Scientist: The target is a Sel1 repeat family protein from Leminorella: MFNVRILSASFLFLFSMHVWPQPLSMDVQLSQMSSQELSALARAGNAEAQYYLGRSAHIAGDNAVAKMWLEAAAKKNNVSAMLLLSDSAYSLTSKDKHRWYEKIAELGDAQGMLFNAMQYEEDGDYRQAYVWYVLTNRVLSEKLTLCKWDAPECYDPTHQGMMEKLSMRLNTEERKAAQVEADVLYRGIFNK

The starting minibinder has 89 residues: RRRRFRVLRIRPEYESDDRQTYYVRLRDDDGHIYRVRVTLSYDDDDDEYFAELEADGDDDGDDVDWLYDFVWDLFRFLLMIFRHWRRLR

Modelled complex:
């Protein structure tokens, strides 16, 4: 279970000096809408509005409402919704988590690749974990990610340390086979 | 979808097995720069993980909600990685 708290409001000073005559982004516009306006957009099929309502319900602990909106957004390939559905609040099996992460990865989003590797590592499948870490590292080094974090630092910098730790559990032939398998996955995702 | 934030830098600062701090520099689609400190912590009494935001500047609470909504997905992303790393120790 994850909890998020805000401890300080000091950021306003930076925003006031740089932001507030600026044009508003779509996400800021959505955050400023009334509950009725957001619900109307979500019912009309706007996947970002569906995600926003689902996330808000999830934070509030209303998991039934959250799941309904998150599934609607995930059907429209909203990656954040697919990731949030993997939360322990929704009681997915390891197999179901892999299925979601692979779907995200098939969209070219490195978050799915990374979390699939992490899930294999938690399963004790270190060969598959290594395959998916190799894929993730390649995609991020080539800047082919579709995640909203357009930077190498968008995931925990210890990612590289996890690959190094895993490499010690595999022999040279296993690591070589994993590189081949990662290349097959890469070509399947990006050469469609 | 919130596809307009670019993480320019994440600088970790190790504190303990139960606490990790990140200094994050962000840029939005309009080019505005944000400097925040994200603290991830684990409370073993309740088996819960926390992400806490702290930013430099004026103490005005109105824009904290906007920033929180702005970076919530980043917090969750970092928490998933932090939890994974802790569970493997």
């Amino acid at each position: 279970m994850f909890n998020v708290r805000i401890l300080s409001a000091s950021f306003l000073f930076l925003f006031s000096m740089h932001v507030w005559p600026q044009p508003l982004s779509m996400d800021v516009q959505l955050s400023q809408m009334s509950s009725q306006e957001l619900s109307a957009l979500a019912r009309a099929g706007n996947a970002e509005a569906q995600y926003y309502l689902g996330r808000s319900a999830h934070i509030a602990g209303d998991n039934a409402v959250a799941k309904m909106w998150l599934e609607a957004a995930a059907k429209k390939n909203n990656v954040s919704a697919m990731l949030l559905l993997s939360d322990s609040a929704y009681s997915l099996t390891s197999k179901d988590k892999h299925r979601w992460y692979e779907k995200i990865a098939e969209l070219g989003d490195a978050q799915g690749m990374l979390f699939n590797a992490m899930q294999y590592e938690e399963d004790g499948d270190y060969r598959q974990a290594y395959v998916w870490y190799v894929l993730t590292n390649r995609v991020l080094s080539e800047k082919l990610t579709l995640c909203k974090w357009d930077a190498p630092e968008c995931y925990d910098p210890t990612h590289q340390g996890m690959m190094e730790k895993l490499s010690m559990r595999l022999n040279t032939e296993e690591r070589k086979a994993a590189q081949v398998e990662a290349d097959v996955l890469y070509r399947g995702i990006f050469n469609k | 979808r919130r596809r307009r934030f670019r993480v320019l830098r994440i600088r970790p600062e190790y504190e303990s097995d139960d606490r990790q701090t990140y200094y994050v520099r962000l840029r939005d689609d309009d080019g505005h720069i944000y400097r925040v400190r994200v603290t991830l912590s684990y409370d073993d009494d309740d088996d819960e993980y926390f992400a806490e935001l702290e930013a430099d500047g004026d103490d005005d609470g109105d824009d904290v909600d906007w920033l929180y909504d702005f970076v919530w997905d980043l917090f969750r992303f970092l928490l998933m990685i932090f939890r994974h790393w802790r569970r493997l120790r």

Where does it sit?

Colleague: Its helix lies across the target from Y51 and R55 to M118 and E122, while a strand pairs with the target's N-terminus. Lettered residues are the target's unless marked otherwise; "position" always means the binder. Structures and binding outcomes alike are computed predictions, not measurements. Each candidate is built on the best design so far, the reference.

Scientist: Take Y to D at position 22, E to R at 48 and I to L at 81. Position 48 hydrogen-bonds to N3, and 81 touches M118. What happens to the complex's strength?

Colleague: It is predicted to fall sharply. No reliable pose emerges to show why.

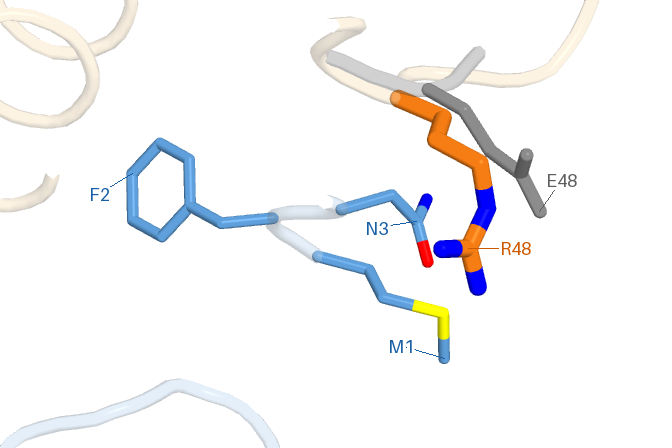
E to R at 48 near target N3, overlaid on the earlier pose, with old side chain gray, new orange and target blue. Here and below, any dashes link polar atoms that lie close in one sampled model; some don't hold up in repeat predictions, and the text doesn't count them.

Scientist: Would I regret ordering D to I at position 73 with R to N at 76? The originals form salt bridges with R55 and D87, respectively.

Colleague: Probably; predicted binding is far worse, with no dependable pose. Isoleucine cannot pair with R55's charge, a plausible cause.

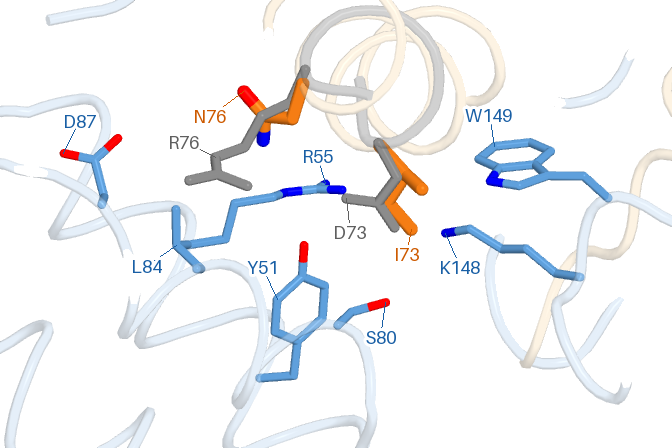
D to I at 73 and R to N at 76, overlaid near target R55 and D87.

Scientist: How do F to M at position 75 and L to H at 88 change affinity? The first grazes V4; the second touches E121.

Colleague: They raise predicted affinity, and both carry forward. Methionine nestles against V4 and I6, and histidine hydrogen-bonds to E122. A flexible hydrophobe and a polar group beside glutamates could each help.

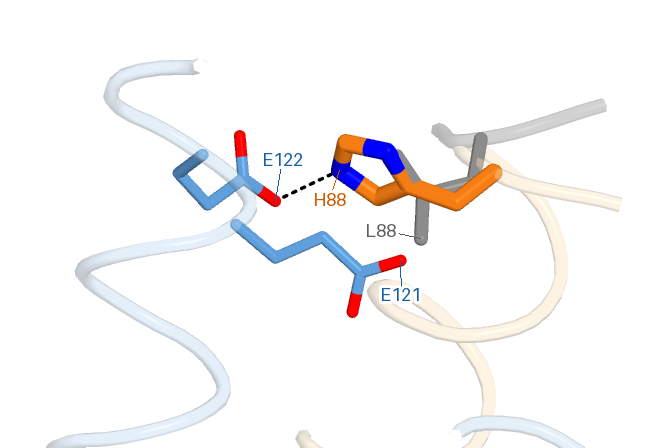
L to H at 88 beside target E121 and E122.

Scientist: How does R to Y at position 2, R to M at 76 and H to S at 84 stack up? These contact E48, D87 and the E121/E122 pair, respectively.

Colleague: Far behind the reference, as modelled. Serine keeps only M118; losing histidine's hydrogen bonds to E121, E122 and Y133 may contribute.

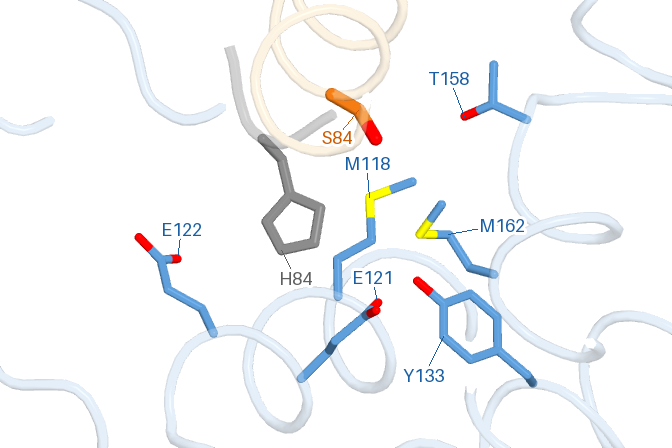
H to S at 84 near target M118, E121 and E122.

Scientist: Do E to Y at position 54, I to T at 81 and R to H at 83 weaken or strengthen binding? The originals graze L7, touch L114 and touch F2.

Colleague: They greatly weaken predicted binding, leaving the placement uncertain. Threonine may be too polar beside L114.

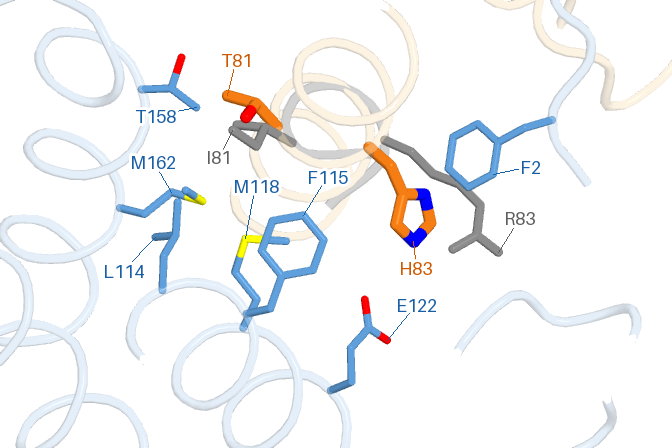
I to T at 81 and R to H at 83, overlaid near target L114 and F2.

Scientist: What do V to A at position 7, D to A at 69 and I to D at 81 do to the complex? Their partners include W149, R55 and L114.

Colleague: The prediction is much weaker binding, without a trustworthy pose. Removing a salt bridge and putting charge on a hydrophobic patch are both suspects.

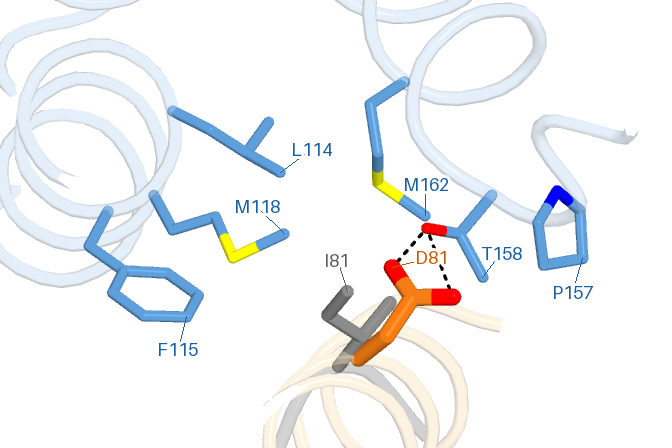
I to D at 81 near target L114 and M118.

Scientist: Would I regret I to T at position 10, I to A at 81 and R to Y at 89? They currently meet E153, L114 and K165.

Colleague: Probably; modelled binding worsens. Tyrosine gains a hydrogen bond to E121, but both smaller residues lose packing, which may outweigh it.

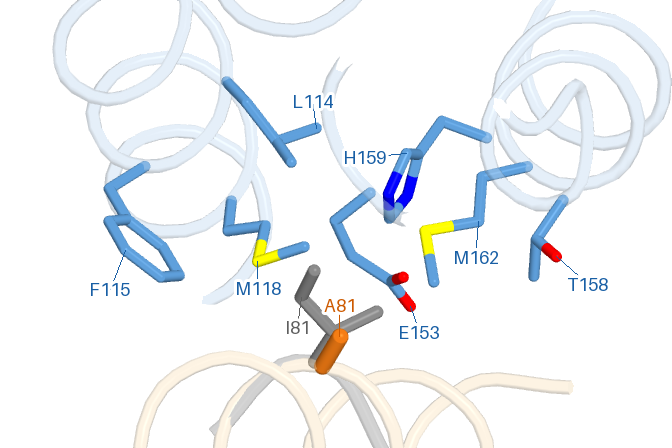
I to A at 81 near target L114, M118 and M162.

Scientist: How does affinity respond to R to K at position 2, E to W at 52 and G to Q at 57? The arginine contacts D27 and E48; the others only brush the target.

Colleague: It is expected to stay about level. Lysine forms a salt bridge with E48, perhaps offsetting lost strand contacts.

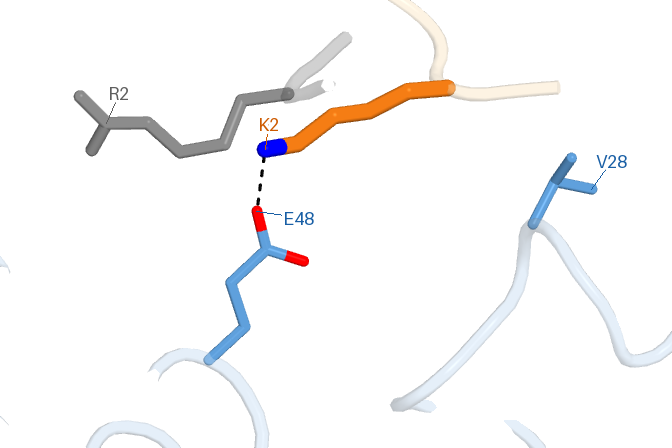
R to K at 2 near target V28 and E48, with the old binder overlaid.

Scientist: How does R to E at position 2, Y to K at 49 and D to L at 69 compare? The originals engage E48, N3 and R55.

Colleague: Far behind in predicted binding. Strand pairing is lost, and leucine touches R55 without balancing its charge. Either could hurt.

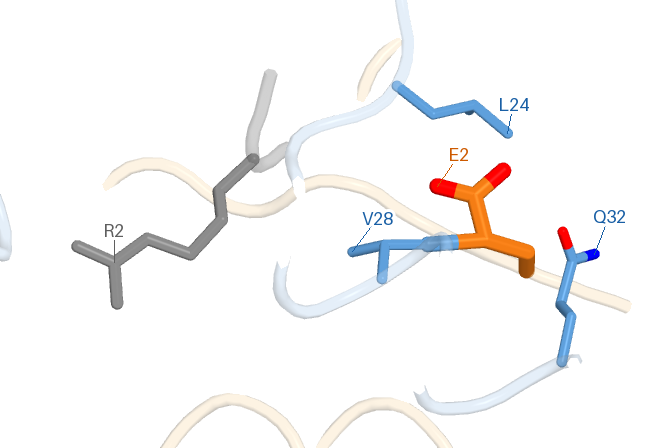
R to E at 2 near target V28 and Q32, with the old binder overlaid.

Scientist: Do R to E at position 3, D to P at 73 and H to N at 88 weaken or strengthen binding? Position 3 touches D27, 73 bridges R55 and K148, and 88 hydrogen-bonds to E122.

Colleague: They weaken computed binding severely. Both salt bridges and the E122 bond disappear, and proline probably strains the helix.

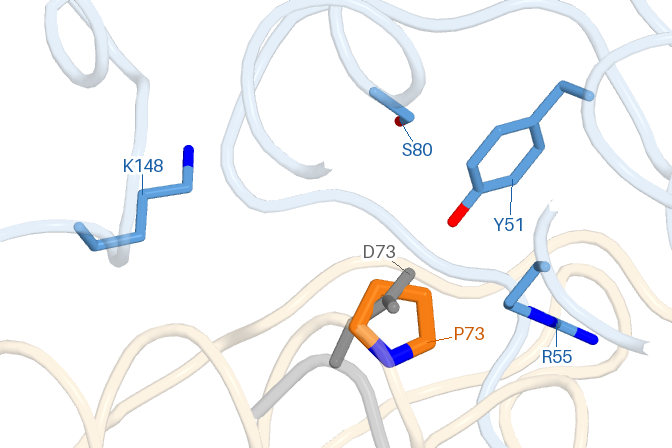
D to P at 73 near target Y51, R55 and K148.

Scientist: What do G to D at position 57 and R to W at 76 do to binding strength? Glycine skims F11; arginine contacts L84 and D87.

Colleague: Nothing notable is predicted, so neither is kept. In a different pose, tryptophan adds L83 and F115 and hydrogen-bonds to D87, possibly compensating for the salt bridge.

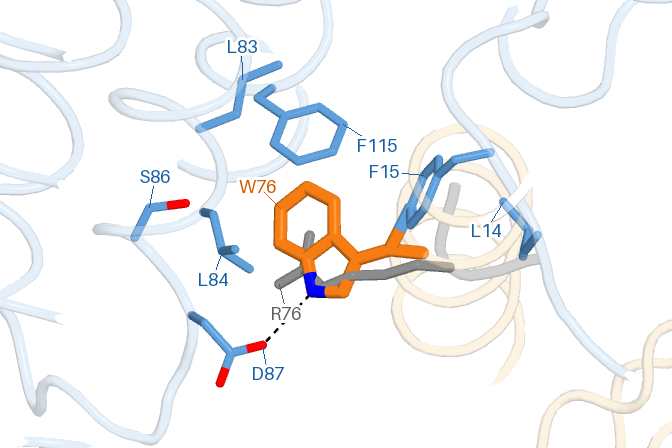
R to W at 76 near target L83, D87 and F115.

Scientist: Would I regret E to V at position 48, which touches M1, with H to W at 84, which hydrogen-bonds to E121, E122 and Y133?

Colleague: Probably; predicted binding drops steeply, and no pose is convincing. Tryptophan may be too bulky for histidine's niche.

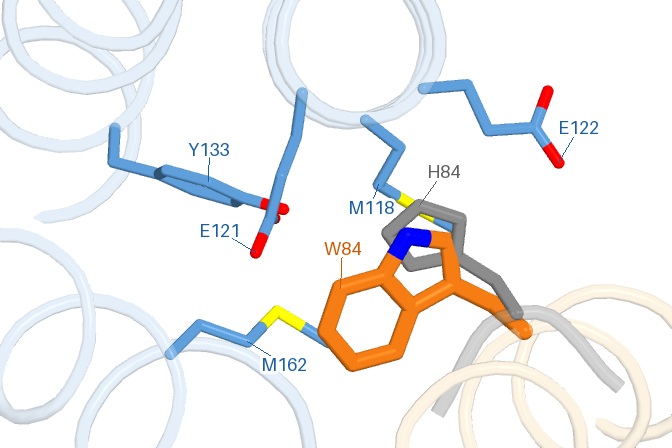
H to W at 84 near target E121, E122 and Y133.

Scientist: How do R to H at position 2, F to D at 5 and Y to L at 68 change affinity? The originals contact E48, graze W149 and hydrogen-bond to S8.

Colleague: Predicted affinity hardly moves, so the reference stays. Positions 2 and 5 disengage, while leucine rests against V4 and I6, suggesting the S8 bond is dispensable.

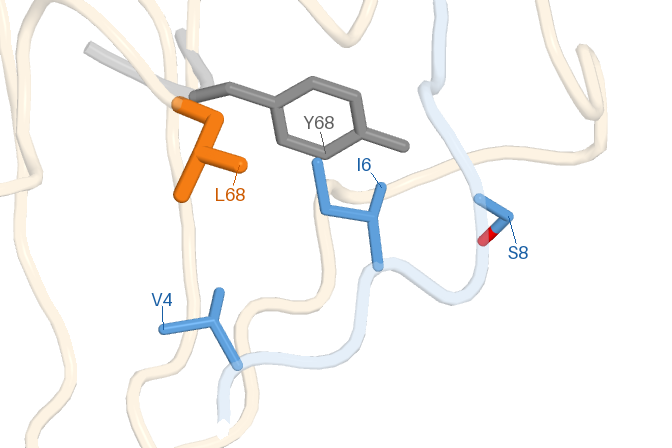
Y to L at 68 near target V4, I6 and S8.

Scientist: Where does G to D at position 57, Y to M at 68 and M to F at 80 stand? Glycine skims F11, tyrosine meets I6 and S8, and methionine meets F2 and F115.

Colleague: Behind the reference, as predicted. Position 68 keeps only I6, and phenylalanine trades F2 for M118. Its rigid ring may fit less well.

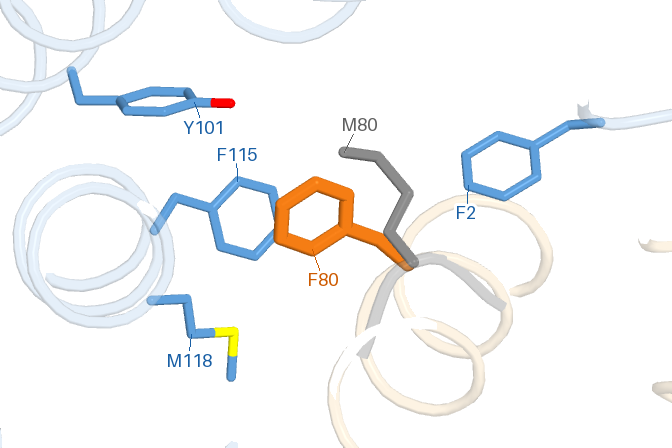
M to F at 80 near target F2, F115 and M118.

Scientist: Do R to Q at position 76 and I to V at 81 weaken or strengthen binding? Their partners include D87 and L114.

Colleague: Neither; modelled binding is steady, and the reference stands. Glutamine keeps L84, and valine reaches F115 and M118. The D87 salt bridge appears optional.

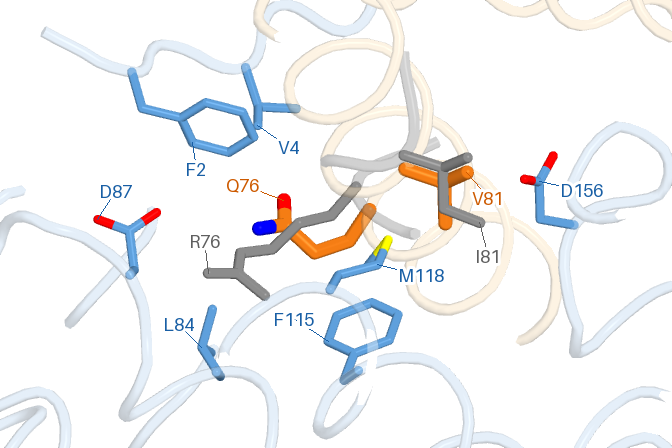
R to Q at 76 and I to V at 81 near target L84 and F115.

Scientist: What do I to V at position 33, W to L at 66 and R to W at 76 do to the complex? Position 33 lacks stable contact, 66 touches V28, and 76 meets L84 and D87.

Colleague: They are predicted to strengthen it, making this the reference. Leucine meets Q32, and tryptophan covers L83, L84 and F115 while hydrogen-bonding to D87. That packing may help, but the earlier tryptophan candidate only draws level, so it cannot take sole credit.

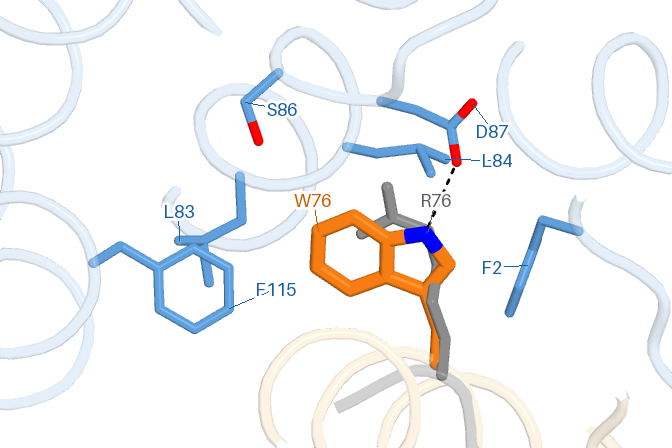
R to W at 76 beside target L83, L84, D87 and F115.

Scientist: Would I regret R to E at position 27, L to V at 40 and D to I at 63? None consistently touches the target.

Colleague: No, predicted binding improves, and all three carry forward. The pose shifts, but the new residues make no lasting contacts that explain the gain.

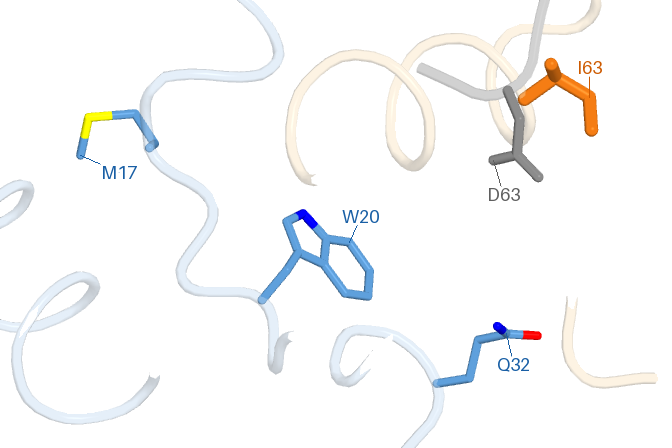
D to I at 63, with target M17, W20 and Q32.

Scientist: How do I to W at position 10, L to Y at 53 and H to I at 84 change affinity? Position 10 touches A151 and E153, 53 has no regular partner, and 84 hydrogen-bonds to E121.

Colleague: They lower expected affinity and are dropped. Tryptophan contacts E153 and C154. Isoleucine retains M118 and M162 but cannot hydrogen-bond to E121, a possible cost.

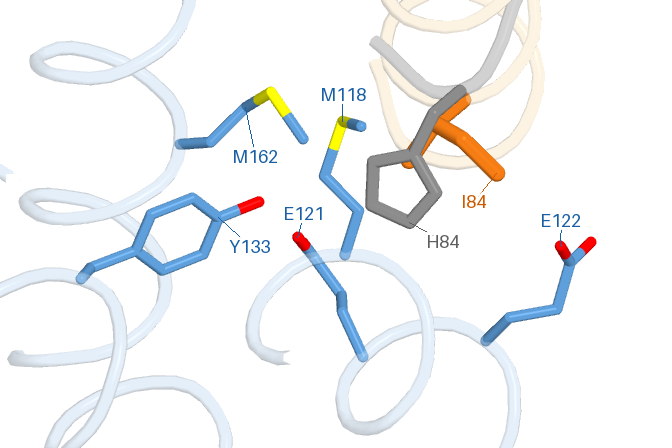
H to I at 84 near target M118, E121 and M162.

Scientist: Which design is best overall?

Colleague: The one combining binder E27, V33, V40, I63, L66, M75, W76 and H88, predicted to bind far better than the start: RRRRFRVLRIRPEYESDDRQTYYVRLEDDDGHVYRVRVTVSYDDDDDEYFAELEADGDDDGDIVDLLYDFVWDLMWFLLMIFRHWRRHR

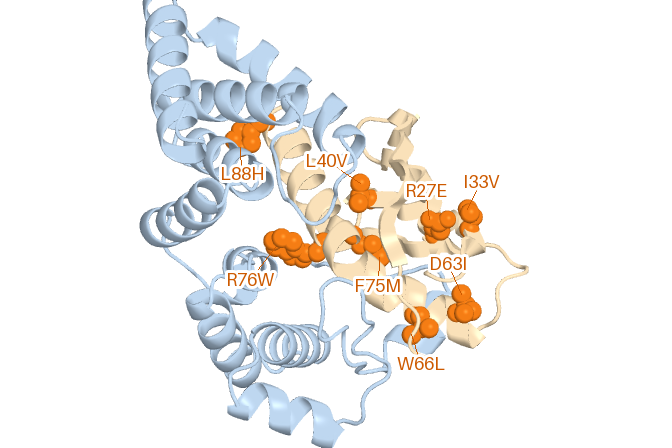
The final complex, target pale blue and binder pale orange, with substituted side chains as orange spheres.

Scientist: What does this target want from a binder?

Colleague: The predictions favor a helix with acids at positions 69 and 73 facing R55, and histidines at 84 and 88 hydrogen-bonding to E121 and E122. Along it, they favor hydrophobic packing: tryptophans at 72 and 76 around L84, methionine at 75 against I6, phenylalanine at 77 and methionine at 80 against F115, and isoleucine or valine at 81.

They disfavor removing either acid, replacing histidine at 84, putting proline in the helix, or making 81 polar or tiny. Since every candidate combines substitutions, these individual preferences remain inferences.